User: The target is a DUF1311 domain-containing protein from Cyanobacteriota: MQANSANSSSQSNPRSGAIDCSNPQTQQEMNQCAAQGYENADRELQAMYQQMQGQMSDNARSQLETAQKEWVEFRTAECHLEAKANEGGSMYPTVLYRCMERVTRDRMKQLQEQVNVKRQIVN

The starting nanobody, numbered sequentially: QVQLQESGGGLVQAGGSLRLSCAASGSTISNYPVGWYRQAPGKQREFVAISIGGYTNYAGSVKGRFTISRDNAKNTVYLQMNSLEPEDTAVYYCNVGSSFGQYWGQGTQVTVSA

All structures and binding outcomes here are computed, not measured.

The first design puts threonine in place of the binder's Pro33 (CDR1) and methionine in place of Ile52 (CDR2). The proline rests on the target's Tyr38, Tyr97 and Met100, the isoleucine on Thr76 and Met100. Is that bad news for binding?

Reply: Yes, predicted binding suffers. The binder no longer docks reliably, and either mutation could be responsible. The starting design remains the baseline.

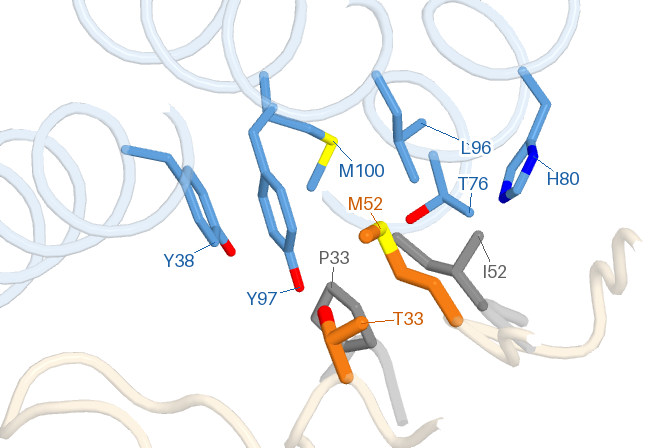
Thr33 and Met52 near target Tyr38, Thr76 and Met100, with old side chains gray, new ones orange and target residues blue. The close-ups each come from a single predicted structure, whose polar contacts are dashed; only those that persist from model to model count as bonds in the text.

User: Weaker or stronger: the binder with only glutamine in place of Ile52?

Reply: Stronger, by prediction, so this becomes the baseline. Gln52 still lies against the target's Thr76 and Met100, reaches His80, and hydrogen-bonds to Thr76 and His80. Its amide probably satisfies polar neighbours that isoleucine cannot.

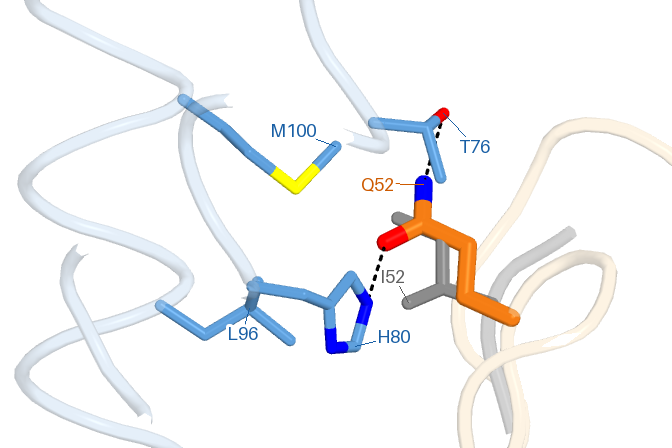
Gln52 among target Thr76, His80 and Met100.

User: Tyr103 in CDR3 has no lasting target contact. Does phenylalanine in its place help or hurt?

Reply: Neither, in the model, so tyrosine stays. Phe103 makes no lasting contact either, suggesting the hydroxyl is dispensable. The binder's Trp104 picks up target Gln32, without evident benefit.

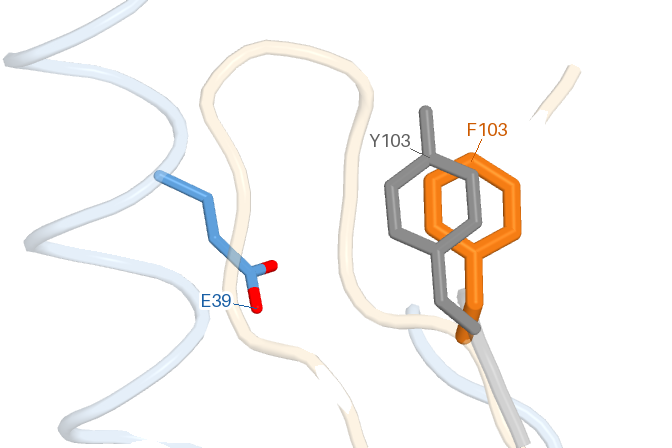
Phe103 near target Glu39.

User: CDR3's Phe100 also stays clear of the target. Should valine in its place go into affinity maturation?

Reply: Optional; predicted binding seems unaffected, and the baseline stands. Valine is equally out of contact, which probably explains the tolerance.

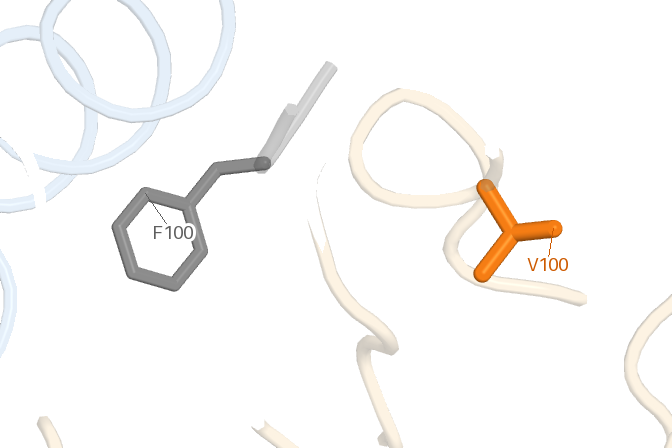
Val100, with the old binder overlaid on the new pose and no target residue close enough to draw.

User: How is the favourability of binding affected by glutamate in place of CDR2's Tyr58, which grazes target Gly88?

Reply: It is predicted to go up, and Glu58 joins the baseline. The binder repositions, but glutamate also just grazes Gly88, so the contacts don't explain the gain.

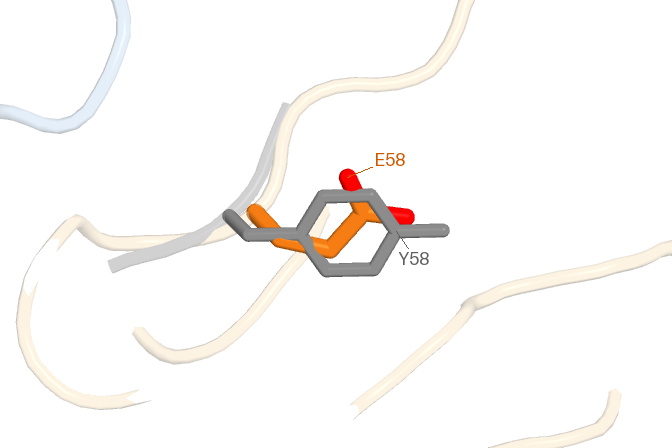
Glu58, with no target residue close enough to draw.

User: Tyr32 in CDR1 brushes the target's Tyr38 and Asp42. Does leucine in its place weaken binding?

Reply: No, computed binding looks unaffected, and the baseline is unchanged. Leu32 has no steady contact, binder Pro33 loses target Met100, and Gln52 loses its hydrogen bond to target Thr76. Those losses apparently cost little here.

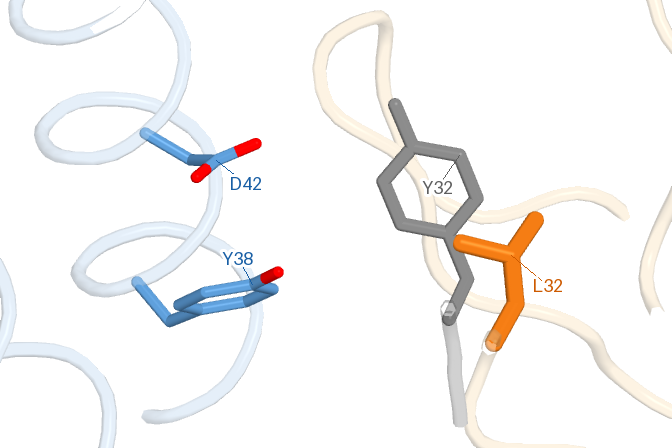
Leu32 near target Tyr38 and Asp42.

User: Next come glycine in place of Asn57 and tryptophan in place of Phe100. CDR2's Asn57 contacts target Glu87 and Tyr92 and hydrogen-bonds to the Gly88 backbone; Phe100 now grazes target Arg43. Is this bad news?

Reply: No, the predicted news is neutral, and neither is kept. Gly57 only skims Tyr92, while Trp100 leans on Arg43. The binder shifts: its Thr56 gains backbone hydrogen bonds to target Lys84 and Tyr92, and its Phe47 meets Tyr92, but its Gly60 and Gln52 lose their bonds to target Gly88 and Thr76. Gains and losses may cancel.

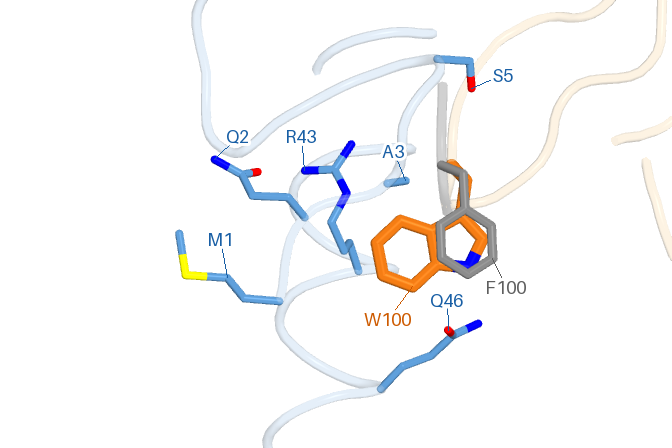
Trp100 near target Arg43 and Gln46.

User: CDR3's Gly97 lightly touches the target's Tyr38, Glu39 and Tyr97. Weaker or stronger with leucine in its place?

Reply: Neither, by prediction, so glycine stays. Leu97 sits against all three plus target Ala35. There is evidently room for a side chain, but added contact doesn't guarantee a gain.

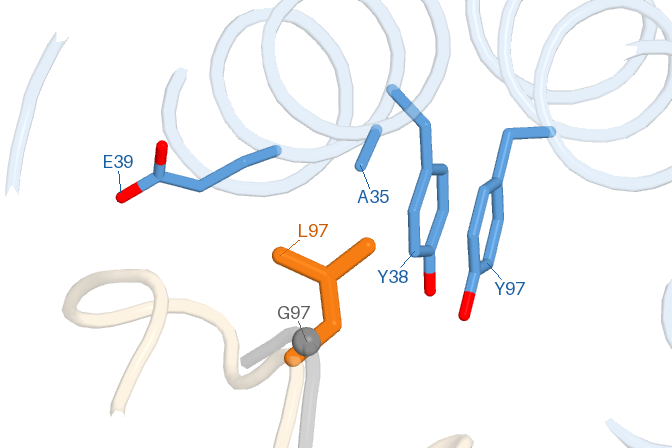
Leu97 among target Ala35, Tyr38, Glu39 and Tyr97.

User: Do leucine in place of Ile29 and glycine in place of Ser98 help or hurt? Ile29, in CDR1, has no steady contact; Ser98, in CDR3, grazes target Glu39.

Reply: They help in the model, and both enter the baseline. Leu29 remains out of contact, and Gly98 brushes target Tyr38 and Glu39. The pose moves, and binder Gln102 loses its backbone hydrogen bond to Glu39. Glycine might let the loop settle differently, but the contacts don't explain the gain, and neither mutation can be credited alone.

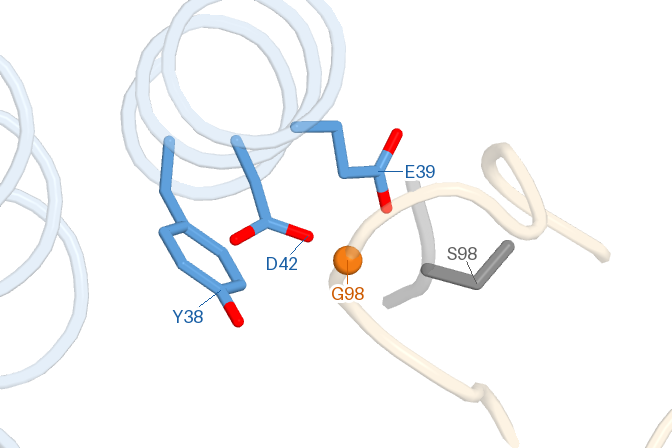
Gly98 near target Tyr38, Glu39 and Asp42.

User: CDR2's Tyr55 covers target Thr76, Ala77 and His80. Should serine in its place go into affinity maturation?

Reply: No; it seems to undermine predicted binding severely. Ser55 retains only His80, and the binder shifts, though its Gln102 regains the bond to target Glu39. Serine is probably too small to cover the helix surface that the ring spans.

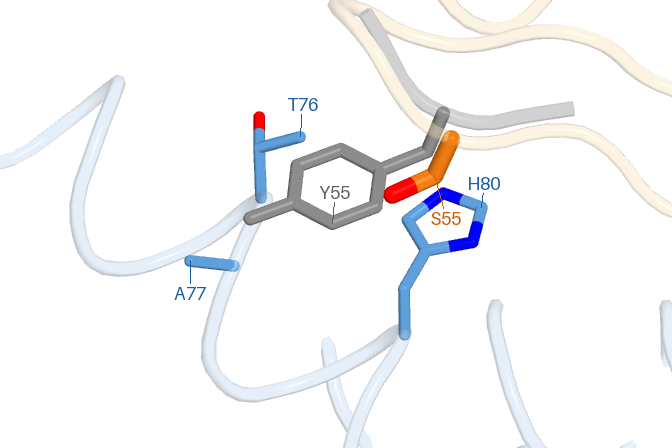
Ser55 beside target Thr76, Ala77 and His80.

User: Pro33 currently rests on target Tyr97 and Met100. How does aspartate in its place affect the favourability of binding?

Reply: It drops sharply in the prediction, with no dependable docking, so proline stays. A charge is probably costly against this hydrophobic patch, and proline's rigidity may matter too.

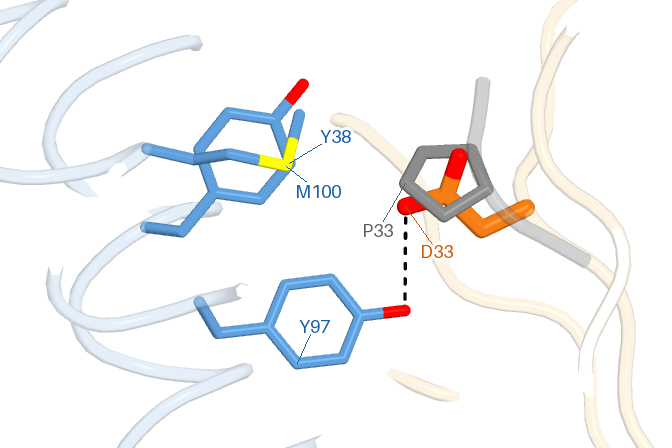
Asp33 near target Tyr38, Tyr97 and Met100.

User: CDR2's Ile50 contacts target Tyr92 and Tyr97, while Gln52 bonds to target Thr76 and His80 and touches Met100. Do tyrosine in place of Ile50 and histidine in place of Gln52 weaken binding?

Reply: Yes, greatly, according to the model, and both are dropped. No trustworthy complex emerges. The rings may crowd the interface, though their separate effects are unknown.

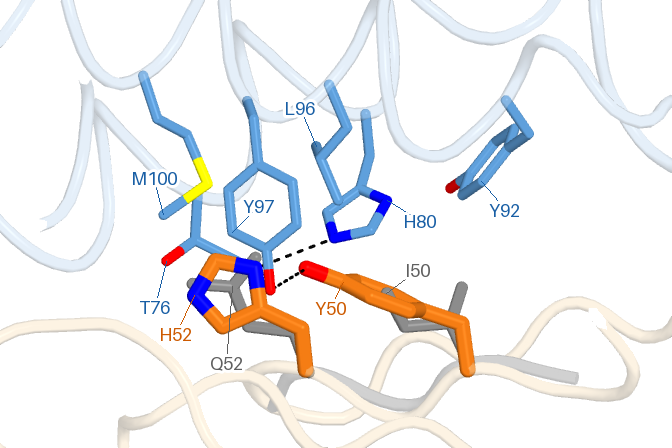
Tyr50 and His52 near target Thr76, His80, Tyr92 and Tyr97.

User: Is lysine in place of Gly97, which now skims target Tyr38 and Tyr97, bad news?

Reply: Yes, predicted binding suffers badly, and the binder's placement becomes uncertain. Since leucine fits, lysine's charge or extra length is the likely problem, despite the target's nearby Glu39. The baseline holds.

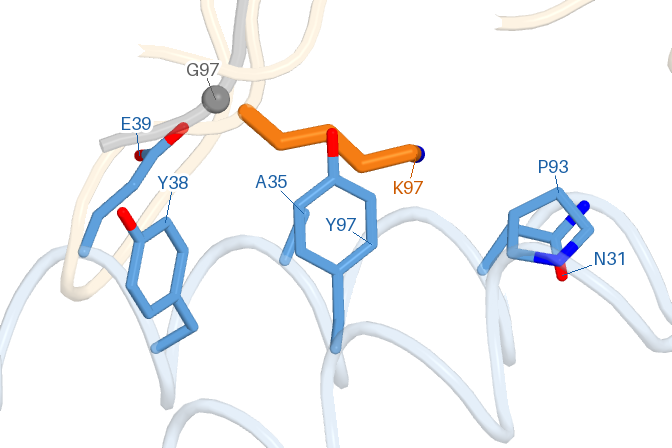
Lys97, overlaid on the earlier pose, near target Tyr38, Glu39 and Tyr97.

User: Weaker or stronger: leucine in place of CDR3's Gly101, which brushes target Glu39?

Reply: Weaker, as modelled, so glycine stays. Leucine also just brushes Glu39, so the contacts offer no explanation. The loop may need glycine's backbone freedom.

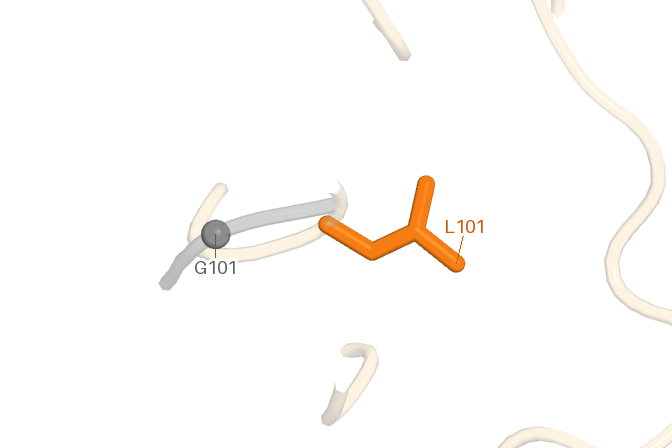
Leu101, with the old binder overlaid on the new pose and no target residue close enough to draw.

User: Does valine in place of Gly97, with its light touch on target Tyr38 and Tyr97, help or hurt?

Reply: It is predicted to help, giving a new baseline. Val97 nestles against target Ala35, Tyr38, Glu39 and Tyr97. The pose adjusts, and binder Ser99 gains contact with target Asp42 and Gln46, including a backbone hydrogen bond to Asp42. Leucine reaches the same residues without benefit, so valine's compact shape may fit better, although leucine's comparison uses an earlier baseline.

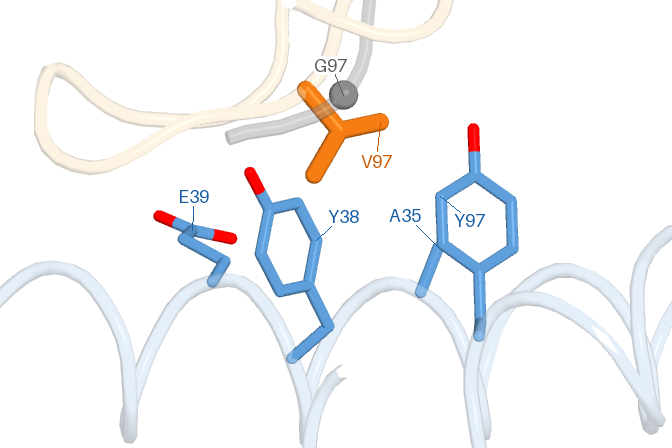
Val97 among target Ala35, Tyr38, Glu39 and Tyr97.

User: Ile50 now rests on target Tyr92. Should arginine in its place go into affinity maturation?

Reply: No; predicted binding falls steeply, and no convincing complex forms. Like the earlier design containing Tyr50, this suggests little room for bulk here, and burying a charge could add to the cost.

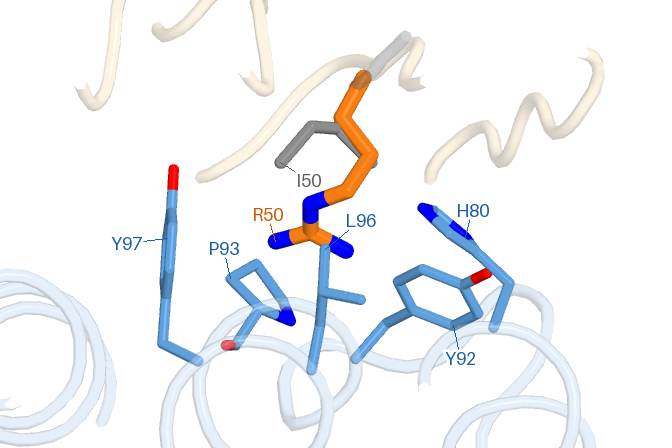
Arg50, overlaid on the earlier pose, near target Tyr92, Leu96 and Tyr97.

User: How is the favourability of binding affected by glutamates in place of Ser99 and Gly101? Ser99 engages target Asp42 and Gln46, and Gly101 grazes target Glu39.

Reply: It goes down in the prediction, so neither is kept. Glu99 only skims target Glu39, Asp42, Arg43 and Gln46, and Glu101 still grazes Glu39. The binder's Phe100 and Gln102 gain hydrogen bonds, but its Pro33 loses target Tyr38 and Met100, and Gln52 loses its bond to target Thr76. Repulsion from Glu39 and Asp42 is plausible, as is the cost of losing Gly101; the two cannot be separated.

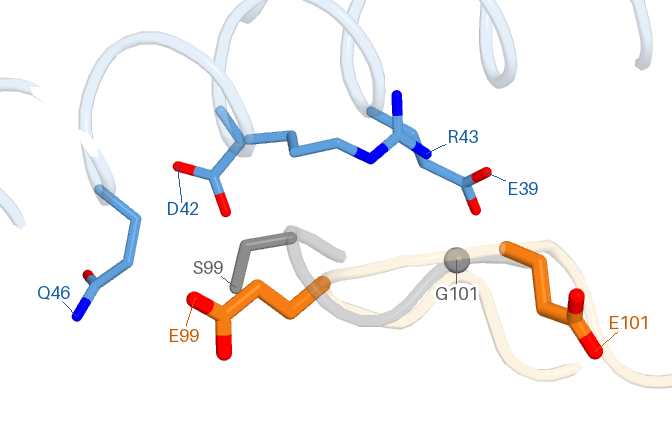
Glu99 and Glu101 near target Glu39, Asp42, Arg43 and Gln46.

User: Which design is best overall?

Reply: The one carrying Leu29, Gln52, Glu58, Val97 and Gly98, predicted to bind far better than the start, with a confidently modelled interface: QVQLQESGGGLVQAGGSLRLSCAASGSTLSNYPVGWYRQAPGKQREFVAISQGGYTNEAGSVKGRFTISRDNAKNTVYLQMNSLEPEDTAVYYCNVVGSFGQYWGQGTQVTVSA

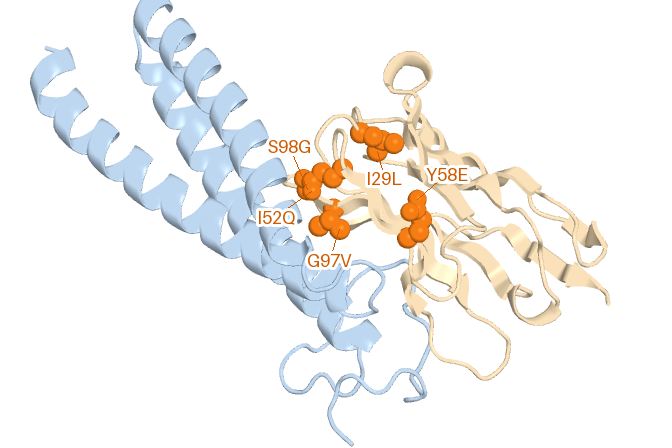
The final complex, with the target pale blue, the binder pale orange and changed side chains as orange spheres.

User: What does this target want from a binder?

Reply: The predictions favor compact nonpolar side chains against its tyrosines: binder Pro33 on target Tyr38, Tyr97 and Met100, Val97 beside Tyr38 and Tyr97, and Ile50 on Tyr92. At the target's Thr76 and His80, they favor a hydrogen-bonding amide at binder position 52 and a broad ring at 55. Binder Ser99 holds target Asp42, while Asn57 and Gly60 bond to target Gly88, though those last bonds appear replaceable. Glu58 and the Leu29–Gly98 pair are favored for unclear reasons, and binder positions 32, 100 and 103 tolerate the mutations tried.

The predictions argue against charges at binder positions 33, 50 and 97, shrinking Tyr55, replacing Gly101 and, more tentatively, bulk at 50 or acidic CDR3 residues facing the target's Glu39 and Asp42.